Designing a minibinder against a Paracoccus tail fiber assembly protein

The target is a tail fiber assembly protein from Paracoccus, and the sequence used may be just one domain of it.

Target sequence: MKYFAVYDKTTGEVLRSGVCSDPKDQILYLTEGAVEGMADPGEAYVKDGQIKPFPGPRPWDGASWNLDLEKWDDPTVEEWEAIEESESIIAWALARAKRDELLDQSDKYMVADFPITPERRQLWADYRAALRDLETIMADPASPAWPEEPSK

The site centres on an exposed stretch of target backbone from Ser17 to Ser21. Around it lie the target's Met1, Tyr3, Phe4 and Arg16, a helix carrying Asp25 and Gln26, and a loop running from Met38 to Glu43. The binder is a 71-residue miniprotein.

Starting design: GRRKRVAATFDPRRGLTVDIDFDEEDLGEEDAELRYMALVVRIAAERLRRRGLSTPRDFARIAEEVMEELR

Structure prediction before any mutation:
Amino acid sequence: MKYFAVYDKTTGEVLRSGVCSDPKDQILYLTEGAVEGMADPGEAYVKDGQIKPFPGPRPWDGASWNLDLEKWDDPTVEEWEAIEESESIIAWALARAKRDELLDQSDKYMVADFPITPERRQLWADYRAALRDLETIMADPASPAWPEEPSK
Amino acid sequence: GRRKRVAATFDPRRGLTVDIDFDEEDLGEEDAELRYMALVVRIAAERLRRRGLSTPRDFARIAEEVMEELR
Repeated sequence: MKYFAVYDKTTGEVLRSGVCSDPKDQILYLTEGAVEGMADPGEAYVKDGQIKPFPGPRPWDGASWNLDLEKWDDPTVEEWEAIEESESIIAWALARAKRDELLDQSDKYMVADFPITPERRQLWADYRAALRDLETIMADPASPAWPEEPSK
Repeated sequence: GRRKRVAATFDPRRGLTVDIDFDEEDLGEEDAELRYMALVVRIAAERLRRRGLSTPRDFARIAEEVMEELR
């Protein structure tokens, strides 16, 4: 029983791996090579018949390994734009989650029989209105400027 | 021609697949190693899946357990 890794001949990236009776039987396409040895996809590449670890994780989804230079290729302009869009989406999701938490934590002050003055209830209402307007007033969700919580 | 082969393959998109490319009736005494390997691979793959594991390293460890049990 032999360990095998099937790799792309151009990039050296391991495509699939496992155990088999003969590693050469695991090649499916002319673009593929096979080596005997243990290597998991995403953890190793093959150069000159040798399994080698990547210097670090894939830097972004879809990054290509440059086999000659033994490094990840830089993204294209289009790829950079997609990376930035994804980061912005994540940053906004995190900001909205925190806003929703702050709204949830302050719900009690809006209940009619909660023991606060009408003046203090209005301060909490104004705070919550600012939270609801966050997407209108927030310039950078990665560095958000949160409304000040009323003093208790 | 047709090659008698056994493989357990880990593919990021498909997960674990097991390929046993022969019929038992086509195996003779000279194929004892292939028959043994097919048995080990089938048992190890089932245990790997039942334990929720997914790597070749985990498979290798389980396969050693199976071979010891069959000794």

The binder's first strand pairs with the target, with Val6, Ala8 and Phe10 forming backbone hydrogen bonds to target Ser21, Val19 and Ser17, respectively. Its two helices add side-chain packing, and its Arg3 forms a salt bridge with target Asp25.

All structures and changes in binding described here are computed, and none has been confirmed by measurement. Each step makes substitutions in the current lead, the best design so far, and is compared with it. Residues belong to the binder unless marked as the target's.

1. The Ala8Gly, Ala63Gly variant is predicted to be less able to bind the target. Gly8 keeps the backbone bond to target Val19, but position 63, in the second helix, loses its faint contact with target Met1, and Phe10 stops packing against target Ser17. Glycine makes strands and helices more flexible, so either substitution could be costly. The starting design remains the lead.

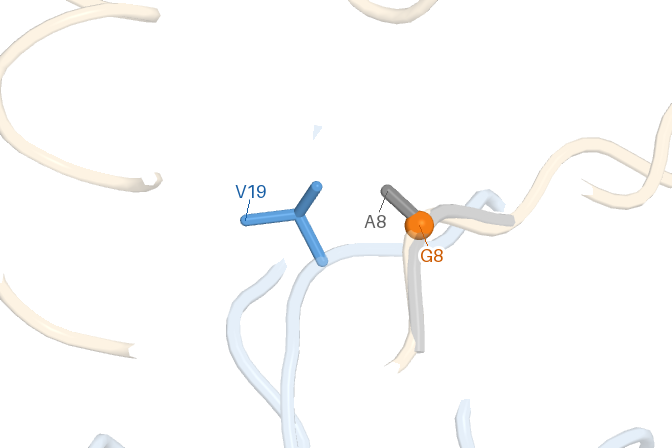
Ala8Gly beside target Val19, with the old side chain in gray, the new one in orange and target residues in blue. In every panel, a dashed line is a polar contact in that particular model; only those that persist from model to model count as bonds in the text.

2. With Thr9Val and Asp11Ser, the binder is predicted to outperform the current lead. Val9, like threonine, packs against target Phe4 and Arg16, but offers a methyl in place of a hydroxyl, which may suit the aromatic ring better. Further along the strand, Asp11 only grazed target Arg16, and Ser11 grazes target Leu15 as well. Pro56 loses its packing on target Asp40. Both substitutions are carried forward, their contributions unseparated.

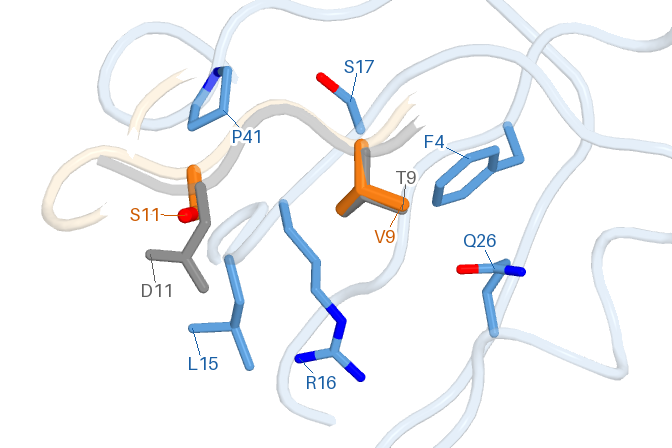
Thr9Val and Asp11Ser with target Phe4, Leu15, Arg16, Ser17, Gln26 and Pro41.

3. Ala8Thr with Phe10Trp is worth a look, because it is predicted to impair binding greatly. Both positions help pair the strand with the target, and the variant has no reliable bound structure from which to read new contacts. Enlarging both side chains may crowd the pairing. The lead is unchanged.

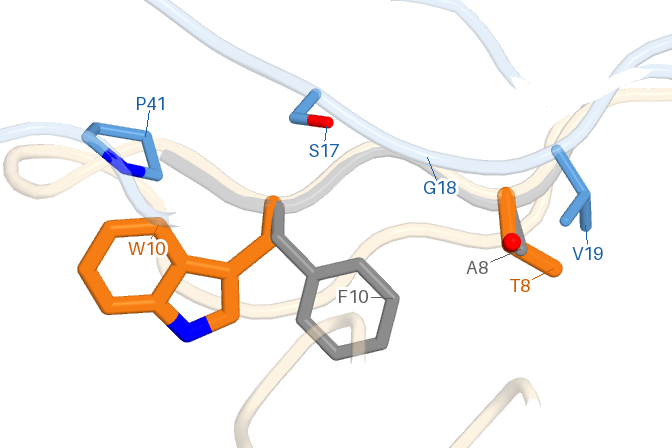
Phe10Trp and Ala8Thr with target Ser17, Gly18, Val19 and Pro41.

4. Once Ala32Asp, Met37Thr and Pro56Leu are introduced, binding is expected to increase. In the second helix, Pro56 only skimmed the target, whereas Leu56 packs against target Ser17 and Met38, plausibly filling space that proline cannot reach. In the first helix, Thr37 gives up methionine's packing on target Cys20 and Ser21, but still touches target Met1 and now hydrogen-bonds to its backbone. Position 32 has no lasting contact in either form. Although Phe10 and Arg57 lose some packing, all three substitutions enter the lead.

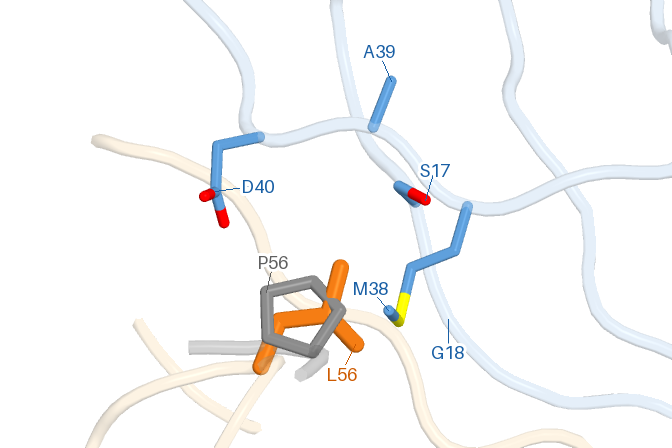
Pro56Leu with target Ser17, Gly18, Met38, Ala39 and Asp40.

5. Per the model, Phe10Tyr with Leu39Arg probably enhances recognition of the target. Tyr10 keeps the backbone bond to target Ser17, and its longer side chain adds packing on target Pro41, a favorable partner for aromatic rings. Position 39, in the first helix, stays out of contact, though an indirect effect is possible. Elsewhere, the Arg3 salt bridge to target Asp25 is present again and Val6 packs on target Ser21, while Ala60 leaves target Tyr3. This variant becomes the current lead.

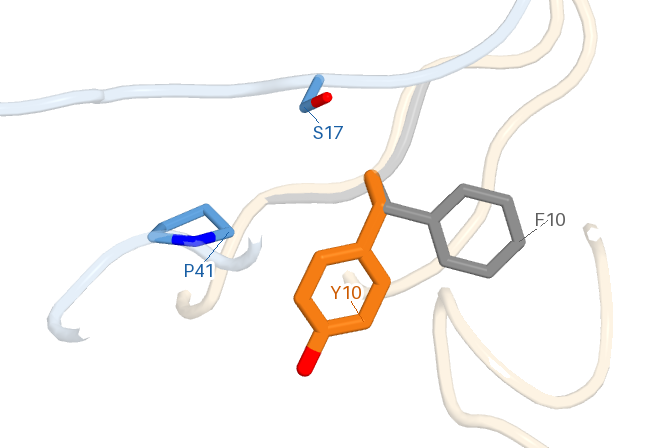
Phe10Tyr with target Ser17 and Pro41.

6. With Val9Ile and Phe22Ile, the predicted hold on the target is looser than the current lead's. Ile9 touches the same target Phe4 and Arg16, loop position 22 stays off the interface, and Val6 loses its packing on target Ser21. The extra carbon at 9 may nudge the strand, or losing the ring at 22 may disturb the binder's fold. Neither substitution is kept.

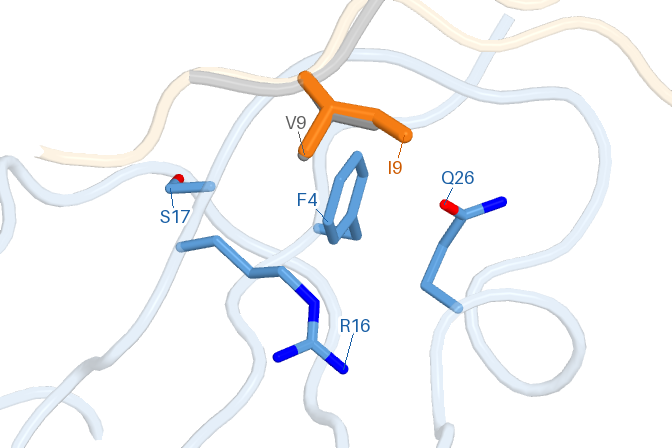
Val9Ile with target Phe4, Arg16, Ser17 and Gln26.

7. The Ala7Leu, Met67Gly variant is predicted to be far less able to bind. Ala7 sits against target Cys20, whereas Leu7 reaches to target Phe4 instead, and nearby Arg5 and Val6 lose packing on target Asp25 and Ser21. In the second helix, Gly67 has no side chain to replace methionine's contact with target Met1. A displaced strand and lost hydrophobic packing could both contribute. The lead stands.

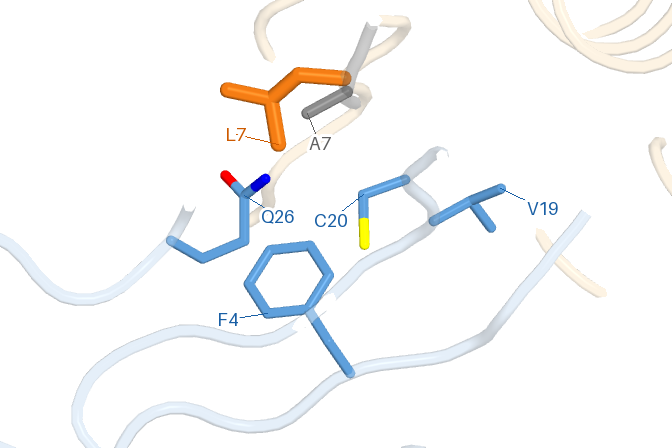
Ala7Leu with target Phe4, Val19, Cys20 and Gln26.

8. Given Val6Ala, Val9Phe and Glu64Lys, the binder is expected to underperform the current lead by a wide margin. Ala6 retains only part of valine's hydrogen bonding to target Ser21 and none of its packing. Phe9 is much bulkier than valine yet finds no new partners. In the second helix, Lys64 loses glutamate's hydrogen bond to target Tyr3. Thr37 gains some packing, but Arg57 loses its salt bridges to target Asp40 and Glu43. No single cause can be singled out, and the variant is dropped.

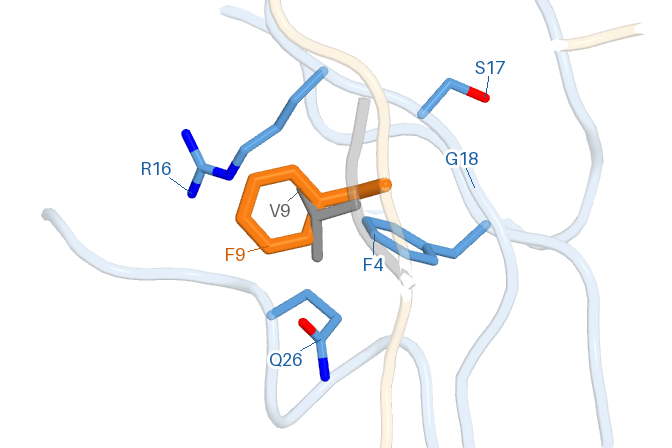
Val9Phe with target Phe4, Arg16, Ser17, Gly18 and Gln26.

9. Ala8Val, Tyr10Phe and Tyr36Leu deserve attention, because together they are predicted to impair binding severely. The backbone bonds at 8 and 10 survive, but Phe10 lacks tyrosine's contact with target Pro41. Val6 loses part of its hold on target Ser21 and meets target Met1, Glu33 loses its bond to the target Met1 backbone, and Leu56 gains contact with target Tyr3 and Gly18. This suggests a shifted binder. Position 36, in the first helix, has no stable contact either way. Nothing is carried forward.

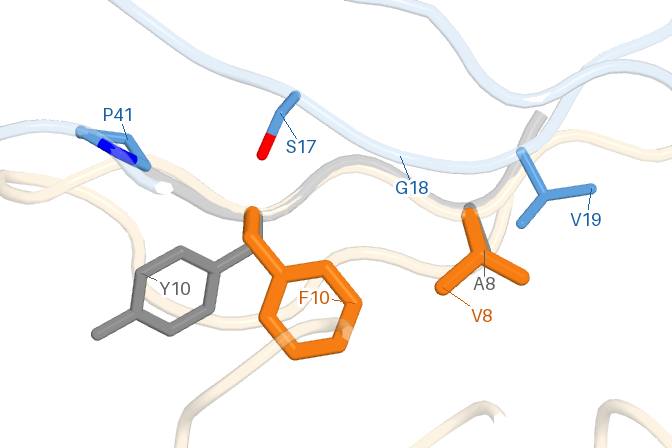
Tyr10Phe and Ala8Val with target Ser17, Gly18, Val19 and Pro41.

10. With Leu56Ile and Arg57Lys in place, binding is expected to decrease. Ile56 touches the same target Ser17, Met38 and Asp40 as leucine, though its branching near the backbone is less favorable in a helix. Lys57 keeps the salt bridge to target Asp40 but not the one to target Glu43. Either change could account for the result, and the lead stays as it is.

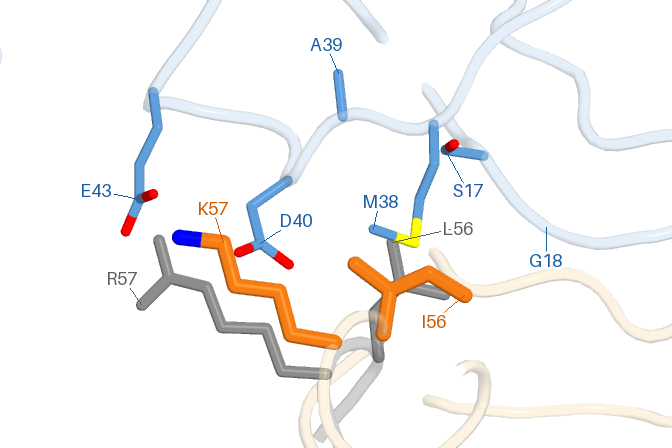
Leu56Ile and Arg57Lys with target Ser17, Gly18, Met38, Ala39, Asp40 and Glu43.

11. Per the model, Ala8Val with Tyr10Phe probably impairs recognition greatly. The contacts change as in step 9, so Tyr36Leu is not needed for that loss. Earlier leads tolerated phenylalanine at 10, which casts suspicion on Val8: like threonine in step 3, it is branched and may crowd the paired strands. It is not tested alone, however. The lead is retained.

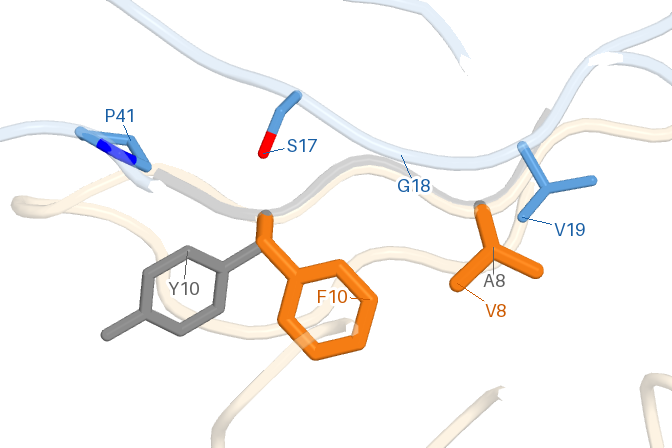
Tyr10Phe and Ala8Val with target Ser17, Gly18, Val19 and Pro41.

12. With Leu34Trp and Leu56Trp, the modelled hold on the target is much looser. In the first helix, Leu34 only brushes target Ser21, while Trp34 packs on target Cys20. Trp56 leaves target Met38, spreads to target Tyr3 and Gly18, and bonds to the backbone of target Ala39. Meanwhile the strand slips by one residue: Arg5 replaces Val6 opposite target Ser21, and Ala7 pairs with target Val19. The large rings seem to gain contacts at the expense of the original alignment. The variant is set aside.

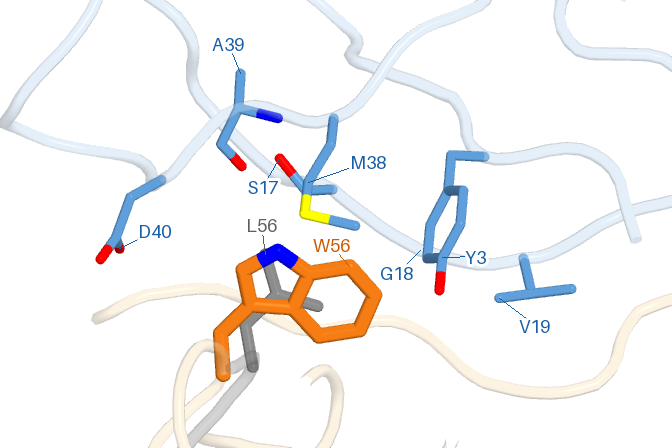
Leu56Trp with target Tyr3, Ser17, Gly18, Val19, Met38, Ala39 and Asp40.

13. The Arg57Tyr, Ala60Asn, Glu64Trp variant is predicted to be about as able to bind as the current lead. Tyr57 gives up the salt bridges to target Asp40 and Glu43. Asn60 keeps alanine's packing on target Met38 and adds packing and a hydrogen bond to target Tyr3, to which Trp64 also bonds, as glutamate did. Gains may offset losses, or the salt bridges may matter little. The lead is not replaced.

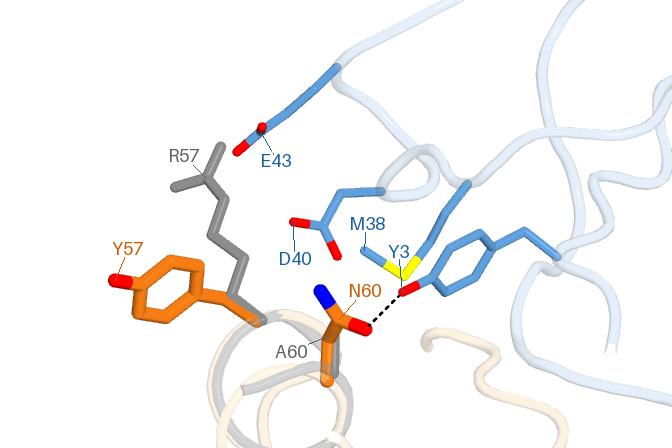
Ala60Asn and Arg57Tyr with target Tyr3, Met38, Asp40 and Glu43.

14. Carrying Arg3Glu and Ala7Tyr, the binder is predicted to underperform the current lead. In the opening loop, Glu3 turns a salt bridge with target Asp25 into a meeting of like charges, a plausible penalty. Tyr7 keeps the contact with target Cys20 and extends to target Gln26, but whether that helps or hurts is unresolved. Both are discarded.

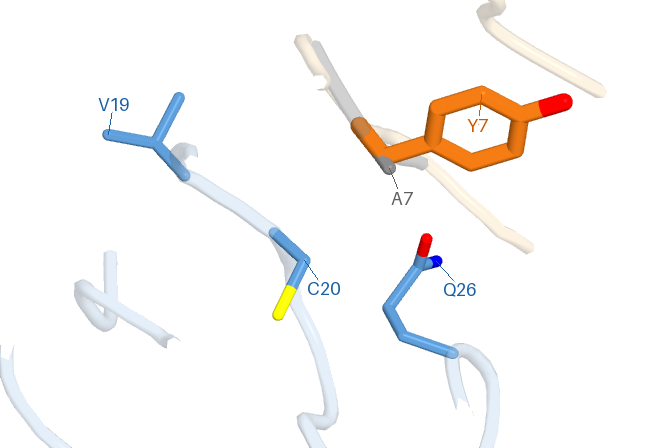
Ala7Tyr with target Val19, Cys20 and Gln26.

15. Arg57His with Glu64Leu is worth a look, because it is predicted to leave binding about where it is. His57 trades the salt bridges for a hydrogen bond to target Asp40, and Leu64 merely grazes target Tyr3. These polar contacts therefore seem dispensable, which points to Ile56 as the likelier problem in step 10. The lead stays.

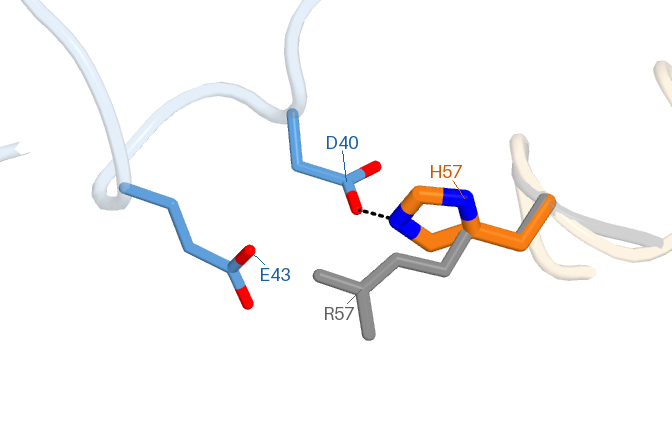
Arg57His with target Asp40 and Glu43.

16. Once Arg3Lys and Leu34Glu are introduced, binding is expected to stay roughly level. Lys3 preserves the positive charge and forms salt bridges with target Asp22 as well as Asp25. Glu34 packs on target Ser21, which leucine only brushed, and Tyr36 and Thr37 pick up target Met1 and Cys20. The added contacts bring no clear predicted benefit, so the lead is unchanged.

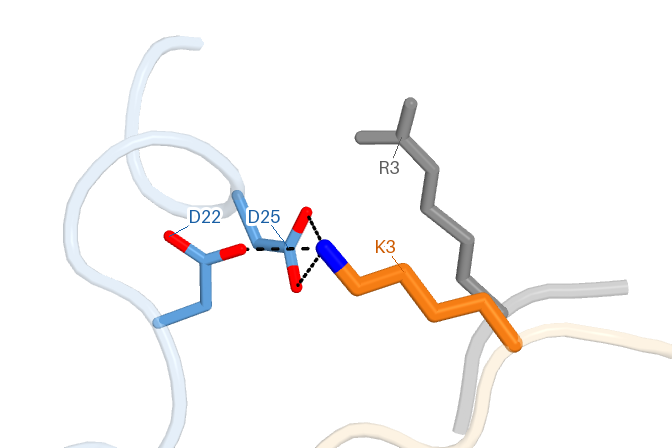
Arg3Lys with target Asp22 and Asp25.

17. Per the model, Glu33Asp with Phe59Tyr probably leaves recognition intact. In the first helix, the shorter Asp33 still bonds to the backbone of target Met1. In the second, Tyr59 packs on target Val19 as phenylalanine does. Both conserve the relevant chemistry, and Arg57 loses its link to target Glu43 without evident cost. Neither is adopted.

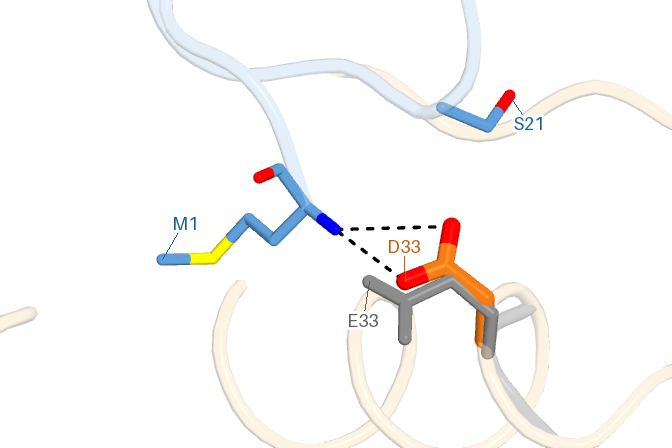
Glu33Asp with target Met1 and Ser21.

18. With Leu56Ile, Ala60Ser and Met67Phe, the predicted hold on the target is much looser. Ile56 keeps leucine's partners, Ser60 stays on target Met38 and adds a hydrogen bond to target Tyr3, and Phe67 still packs on target Met1. The contacts do not explain the loss. Isoleucine is again suspect, and a rigid ring may fit less well than flexible methionine. These substitutions are dropped.

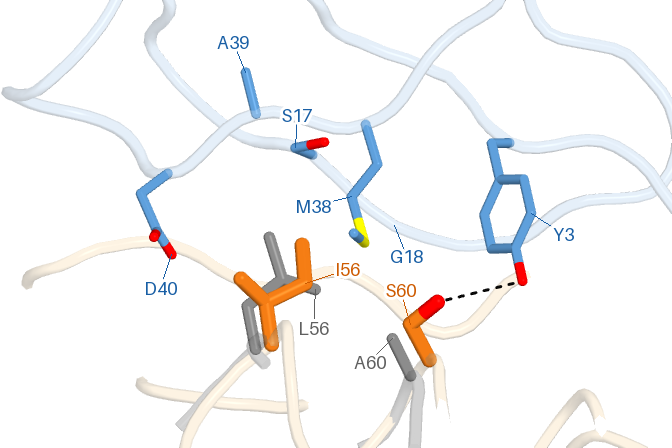
Leu56Ile and Ala60Ser with target Tyr3, Ser17, Gly18, Met38, Ala39 and Asp40.

The best design overall is the one from step 5, carrying Thr9Val, Phe10Tyr, Asp11Ser, Ala32Asp, Met37Thr, Leu39Arg and Pro56Leu. It is predicted to bind far better than the starting design, and its interface is modelled with confidence.

Final design: GRRKRVAAVYSPRRGLTVDIDFDEEDLGEEDDELRYTARVVRIAAERLRRRGLSTLRDFARIAEEVMEELR

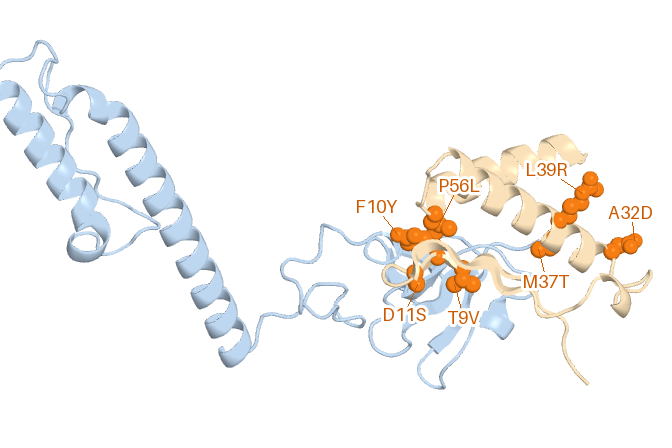
The final complex, with the target in pale blue, the binder in pale orange and side chains that differ from the start as orange spheres.

What does this target want from a binder? Since every step combines substitutions, preferences at single positions are inferences. The predictions favor a strand whose positions 6, 8 and 10 pair with target Ser21, Val19 and Ser17. Its side chains are best kept compact, with valine at 6 and 9 and alanine at 7 and 8, followed by tyrosine at 10 to reach target Pro41.

Around the strand, the predictions favor leucine at 56 against target Ser17 and Met38, an aromatic ring at 59 against target Val19, and methionine at 67 against target Met1. Hydrogen-bonding side chains at 33 and 37 suit the target Met1 backbone, and a positive charge at 3 suits target Asp25. Positions 57 and 64 appear more tolerant. They argue against glycine in the strand or second helix, added bulk at 7 to 9, tryptophan at 10 or 56, isoleucine at 56 and a negative charge at 3, and above all against extra contacts that displace the strand.